User: How does this 86-residue minibinder sit on its target, an endospore appendages core domain-containing protein from Bacillales?

Starting design: SIEERKKRVLEKMAKAKKKLVEKLGKRANSGHPGIYINSRILFRRYEEIIKHVKTEEELKKYVEEFKELMKEILGDYFDEEVFKLD

Target: MSCNNCCPDEGNGMAGIPILTDKFCGYFEVICNNQANDDRFVWQSIQQLVTFPVAGTVTISYEGGCANNLTVNLRLGGKAGIIVGVLTIPDQPGSNPNSQSITVQQFDTLEIICAGTGANTCIGEYCLNIHYPSPFNT

Predicted starting complex, target first:
């Protein structure tokens, strides 16, 4: 079974293993000039006891901050993992926030880089729509 | 019976989840995204595992796995009393 059917309902895309789907939406706030700061890692799956890459869609709305462009990286392999998806979201001061989405087959890390000077933060909204196999397989 | 034990564990997990949300506050998904997302995924994952457990040995194994992973996710937010599941 290819990942062509990675977005079915809780039904069987693969030999009796149901796909779990979760949606998480919230706000992010990351510090300015965080390119080398762990603050940029907004979410990481549990790595030490369970490898947990997921398929999914990340939507980011950049509401404002010190960076002219917000960089969003989806990584596979933790903080040092390869980048499997990238968003570059321009700031739109004084108007509706820019929002972008990207879908990837596997990622385990959400990194938001606020590459701007100043003593403030980059803020916005995130939504993760993620899909992964049920841990139960017969 | 194993089915009664499973039901009791699932009930305690539901209580633990409710207490965790209270401890993280009304903005759990905004103030602590990594903790919020990972704890929710872990609850969902282990609820599914425990529903399909067939033996007492499996139940004890998975309850202990769940607690250890929750300790890792929650750090200072982990409460041993809240996560007494058996």
């Amino acid at each position: 079974m290819s990942c062509n059917n990675c977005c079915p309902d809780e039904g069987n895309g693969m030999a009796g293993i149901p796909i779990l789907t979760d949606k998480f939406c919230g706000y992010f706030e990351v510090i300015c000039n965080n390119q080398a700061n762990d603050d940029r890692f907004v979410w990481q799956s549990i790595q030490q006891l369970v490898t947990f890459p997921v398929a999914g869609t990340v939507t980011i709305s950049y509401e404002g901050g010190c960076a002219n462009n917000l960089t969003v990286n989806l990584r596979l392999g933790g903080k040092a993992g390869i980048i499997v998806g990238v968003l570059t979201i321009p700031d739109q001061p004084g108007s509706n926030p820019n929002s972008q989405s990207i879908t990837v087959q596997q990622f385990d890390t959400l990194e938001i880089i606020c590459a701007g000077t100043g003593a403030n933060t980059c803020i916005g909204e995130y939504c993760l729509n993620i899909h992964y196999p049920s841990p139960f397989n017969t | 019976s194993i089915e009664e034990r499973k039901k009791r564990v699932l009930e305690k997990m539901a209580k633990a989840k409710k207490k965790l949300v209270e401890k993280l506050g009304k903005r759990a998904n905004s103030g602590h995204p990594g903790i919020y997302i990972n704890s929710r995924i872990l609850f969902r994952r282990y609820e599914e595992i425990i529903k399909h457990v067939k033996t007492e040995e499996e139940l004890k194994k998975y309850v202990e796995e769940f607690k250890e992973l929750m300790k890792e996710i929650l750090g200072d937010y982990f409460d041993e009393e809240v996560f007494k599941l058996d």

Expert: The binder lays its second helix across the target's strands. Binder Ile37 and Ile41 meet a hydrophobic patch around target Phe24, flanked by polar contacts from binder Asn38 and Arg44. The preceding loop reaches target Cys25 and Tyr27, and the third helix rests against target Ile46 and Leu49. All structures and binding effects here are computed, not measured.

User: What does Y36F do in the first round?

Expert: It ranks about level with the parent, meaning the best design so far, and is not kept. Binder Tyr36, in the second helix, only grazes target Phe24 and Tyr126, and phenylalanine just brushes Tyr126. The hydroxyl seems to matter little.

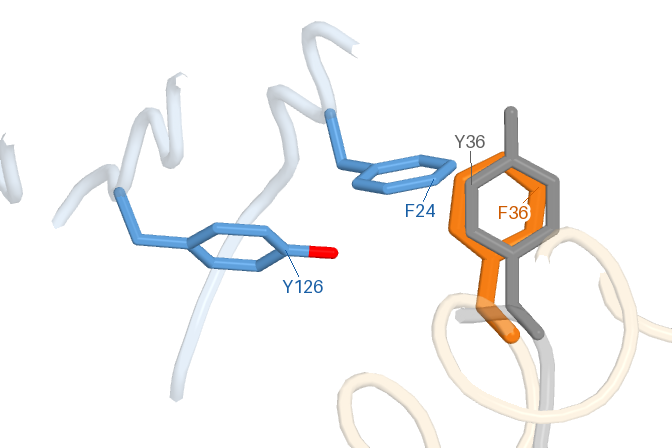
Y36F near target Phe24 and Tyr126, with the old side chain gray, the new one orange and target residues blue. In every panel, a dashed line is a polar contact in that particular model; only those that persist from model to model count as bonds in the text.

User: What about R44L with I73T?

Expert: The modelled interaction gets much weaker. Binder Arg44 touches target Leu20, hydrogen-bonds to the Thr21 backbone and forms a salt bridge with Asp22, while binder Ile73 leans on target Ile46. The variant cannot be placed reliably, and this round cannot separate the two mutations.

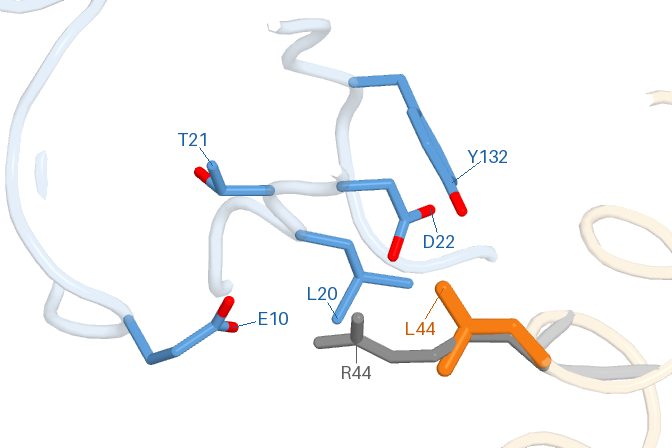
R44L laid onto the parent's pose, near target Leu20, Thr21 and Asp22.

User: And R44I alone?

Expert: It ranks far worse, with no dependable pose. Isoleucine can supply neither the salt bridge to target Asp22 nor the side-chain hydrogen bond, which suggests that this site needs arginine's polar tip.

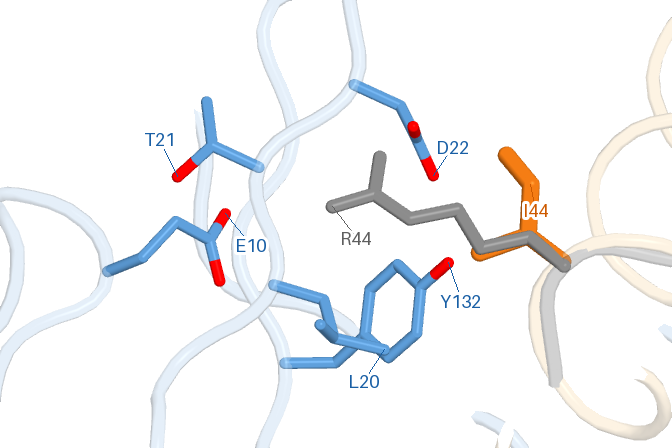
R44I overlaid on the parent's pose, beside target Leu20, Thr21 and Asp22.

User: How do R40P and E48R fare together?

Expert: They come out far behind in the prediction. In the parent, binder Arg40 lies against target Phe24 and binder Glu48 against target Pro135; the variant's placement is uncertain. Proline may disrupt the second helix, though the charge reversal could also contribute.

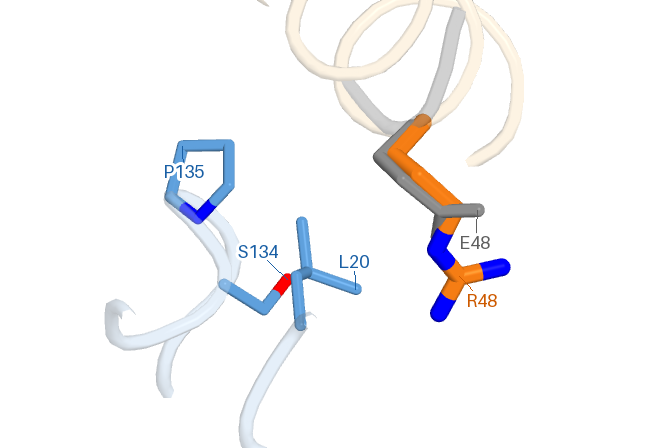
E48R superimposed on the parent's pose, near target Leu20, Ser134 and Pro135.

User: What happens with H52M?

Expert: The ranking is essentially unchanged, so the parent stays. Both side chains reach target Phe136 from the second helix, so that contact apparently does not require histidine. Binder Ile41 also picks up target Tyr132, without evident benefit.

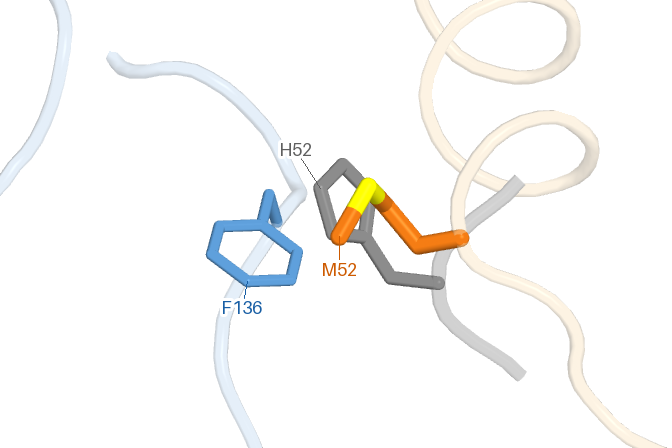
H52M beside target Phe136.

User: What about R40A?

Expert: The design ranks far worse and has no trustworthy pose. Arginine's long side chain can cover the ring of target Phe24, which alanine probably cannot reach. Since alanine suits helices, lost contact is likelier than a broken helix.

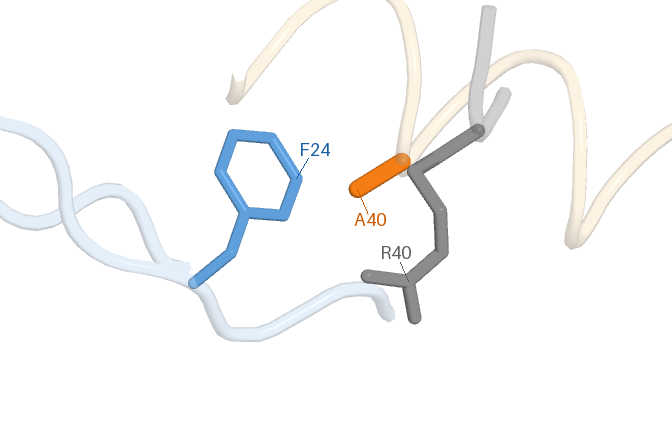
R40A beside target Phe24.

User: And I37F?

Expert: The modelled interaction gets weaker. Binder Ile37 nestles among target Phe24, Trp43 and Tyr126. Phenylalanine is also hydrophobic but may be too bulky there, although no reliable pose shows this.

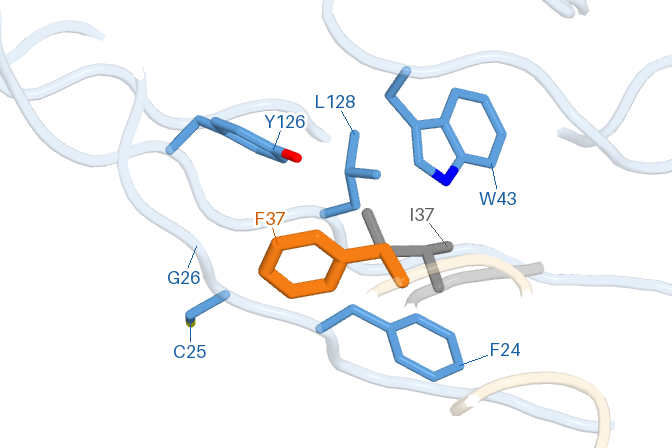
I37F among target Phe24, Trp43, Tyr126 and Leu128.

User: What does I37D do?

Expert: It falls far behind the parent in the prediction, with no settled placement. Burying aspartate's charge among the same aromatic rings would probably be costly.

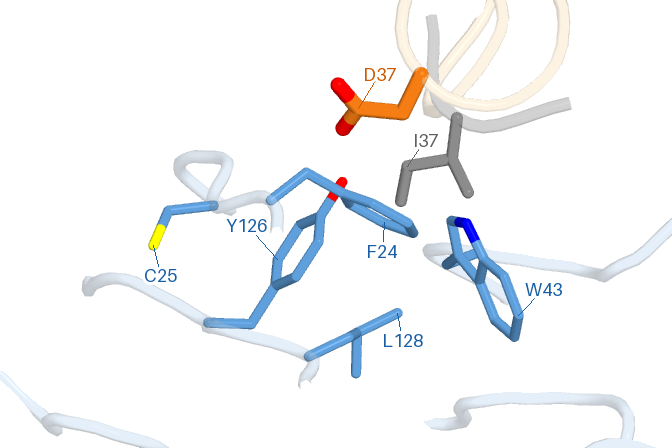
I37D among target Phe24, Trp43, Tyr126 and Leu128.

User: How about R45Y?

Expert: It ranks better and becomes the parent. Binder Arg45, in the second helix, touches target Phe52 and Pro135; tyrosine keeps Pro135 and trades Phe52 for Leu49. An uncharged ring plausibly suits these nonpolar neighbors better.

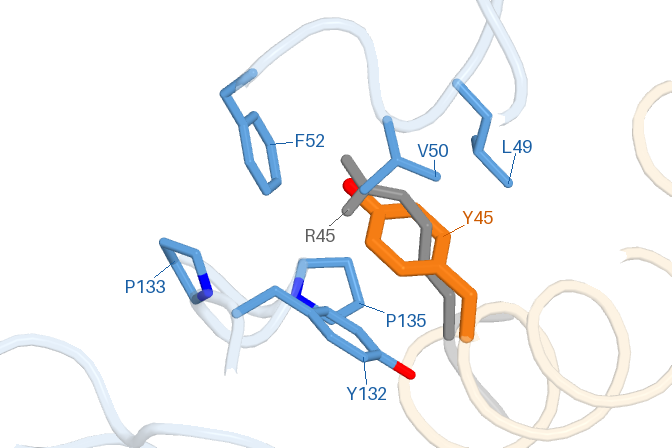
R45Y near target Leu49, Phe52, Tyr132 and Pro135.

User: What does R44L do on this parent?

Expert: The modelled interaction becomes far weaker. Binder Arg44 still touches target Leu20 and pairs with Asp22 in the parent, whereas the leucine variant has no convincing pose. As with isoleucine, losing the charge is a likely cause.

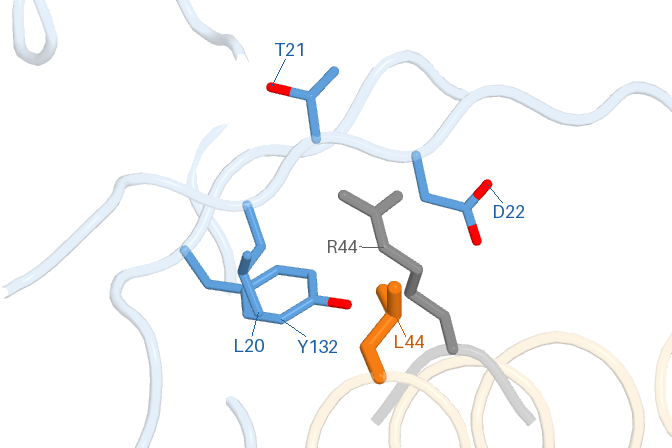
R44L near target Leu20, Thr21 and Asp22.

User: And E48V with E72I?

Expert: The pair comes out ahead in the prediction, and both carry forward. Binder Val48 keeps glutamate's contacts with target Leu20 and Pro135. In the third helix, Ile72 gives up glutamate's hydrogen bond to target Gln48 and only skims that residue. Binder Asn29 gains hydrogen bonds to target Cys25 and Tyr126, plus contact with Gly26. Removing charge near nonpolar surface may help, but neither mutation can be credited alone.

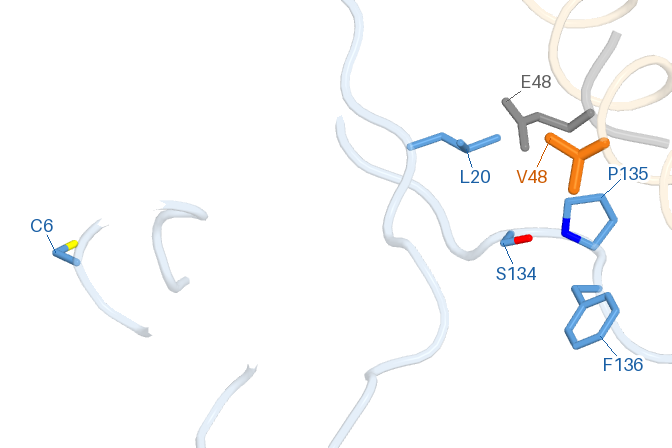
E48V near target Leu20, Pro135 and Phe136.

User: What about Y36V with I73M?

Expert: That combination ranks far worse. In the parent, binder Tyr36 now rests on target Phe24, and binder Ile73 on target Ile46. Valine is shorter and less suited to helices, and methionine is more flexible than isoleucine. Either could matter, and the pose is too uncertain to tell.

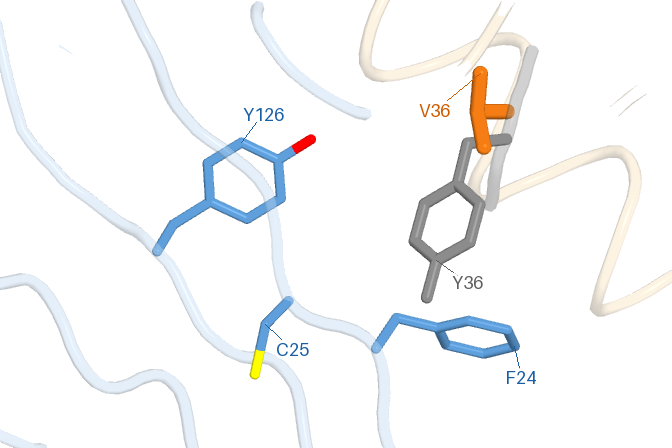
Y36V near target Phe24, Cys25 and Tyr126.

User: How does N38T fare?

Expert: It weakens the modelled interaction greatly. Binder Asn38 hydrogen-bonds to target Trp43 and the Gln44 backbone while touching Ser45 and Ile46. Threonine, which yields no reliable pose, is polar too but probably lacks the reach and geometry for those bonds.

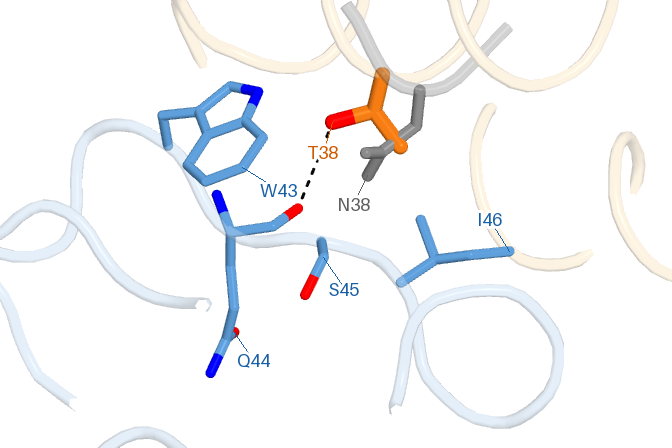
N38T near target Trp43, Gln44, Ser45 and Ile46.

User: And G31N?

Expert: This mutation ranks better and joins the parent. Neither residue makes a consistent target contact from this binder loop, and binder Arg44 loses some packing against target Asp22. The contacts do not explain the gain.

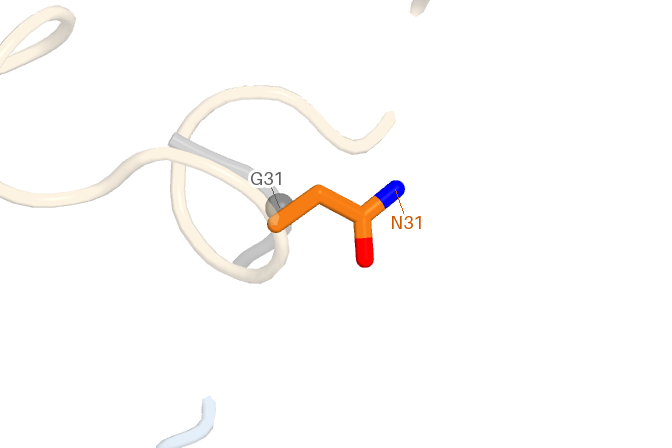
G31N, with no target residue close enough to draw.

User: What do S30F and I49V do together?

Expert: They come out behind in the prediction. Binder Ser30 touches target Tyr27 and hydrogen-bonds to its backbone; phenylalanine touches target Tyr27 and Glu29 but loses that bond. Binder Val49 keeps isoleucine's contact with target Pro135. Elsewhere, binder Asn29 gains a backbone hydrogen bond with target Tyr27, binder Leu42 reaches target Ile46, and binder Tyr45 leaves target Tyr132. The lost serine bond may matter, but neither mutation is isolated.

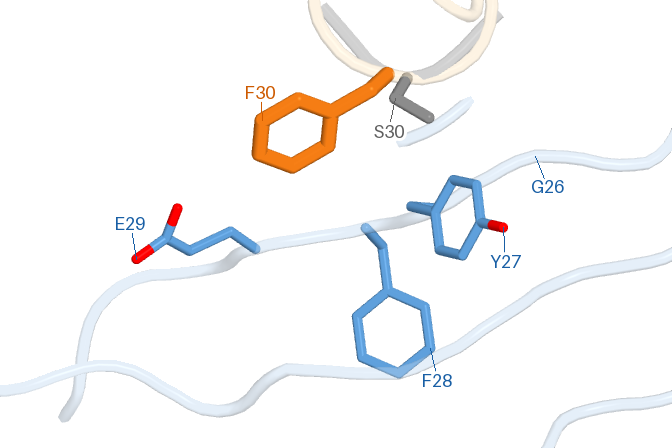
S30F near target Gly26, Tyr27, Phe28 and Glu29.

User: What about S30G?

Expert: It ranks worse than the parent. Glycine loses serine's hold on target Tyr27, the binder shifts, and its Asn29 lets go of target Cys25, Gly26 and Tyr126. Binder Arg27 and Asn31 now meet target Tyr27, and binder Ile37 meets target Leu128, apparently without compensating. Serine seems to help position this loop.

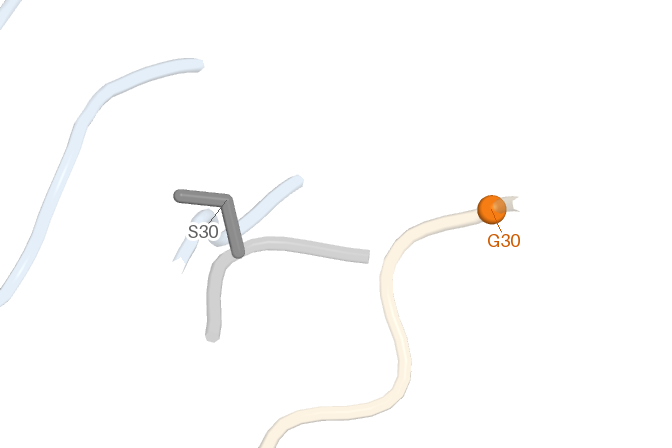
S30G, with the old binder laid onto the new pose and no target residue close enough to draw.

User: Which design is best overall?

Expert: The one carrying G31N, R45Y, E48V and E72I. It ranks far better than the start, and its interface is predicted with confidence.

Final design: SIEERKKRVLEKMAKAKKKLVEKLGKRANSNHPGIYINSRILFRYYEVIIKHVKTEEELKKYVEEFKELMKIILGDYFDEEVFKLD

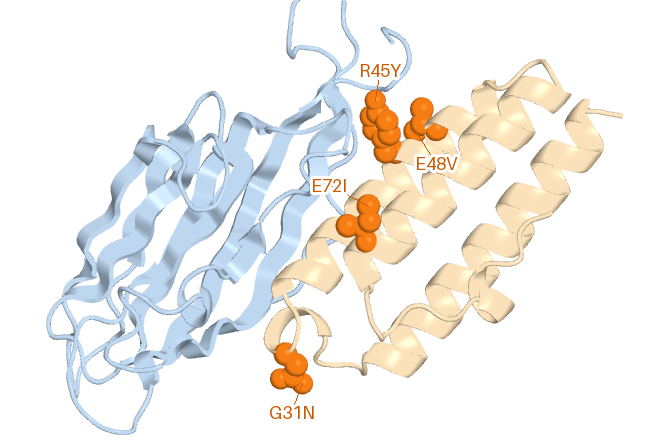
The final complex, with the target pale blue, the binder pale orange and side chains that differ from the start as orange spheres.

User: What does this target want from a binder?

Expert: The predictions favor a helix with hydrophobic side chains, Ile37 and Ile41, on the patch around target Phe24, and long Arg40 against that ring. They also favor specific polar partners: binder Arg44 for target Asp22, binder Asn38 for target Trp43 and Gln44, and binder Asn29 and Ser30 for the target backbone at Cys25 and Tyr27.

Around target Pro135, the preferred design presents uncharged Tyr45, Val48 and Ile49, and its Ile72 and Ile73 cover target Ile46, though Val48 and Ile72 are supported only as a pair. Binder Asn31 is favored for reasons the contacts leave open.

On the binder, the predictions argue against aspartate or a bulky ring at 37, threonine at 38, a short side chain at 40, aliphatic replacements at 44 and glycine at 30.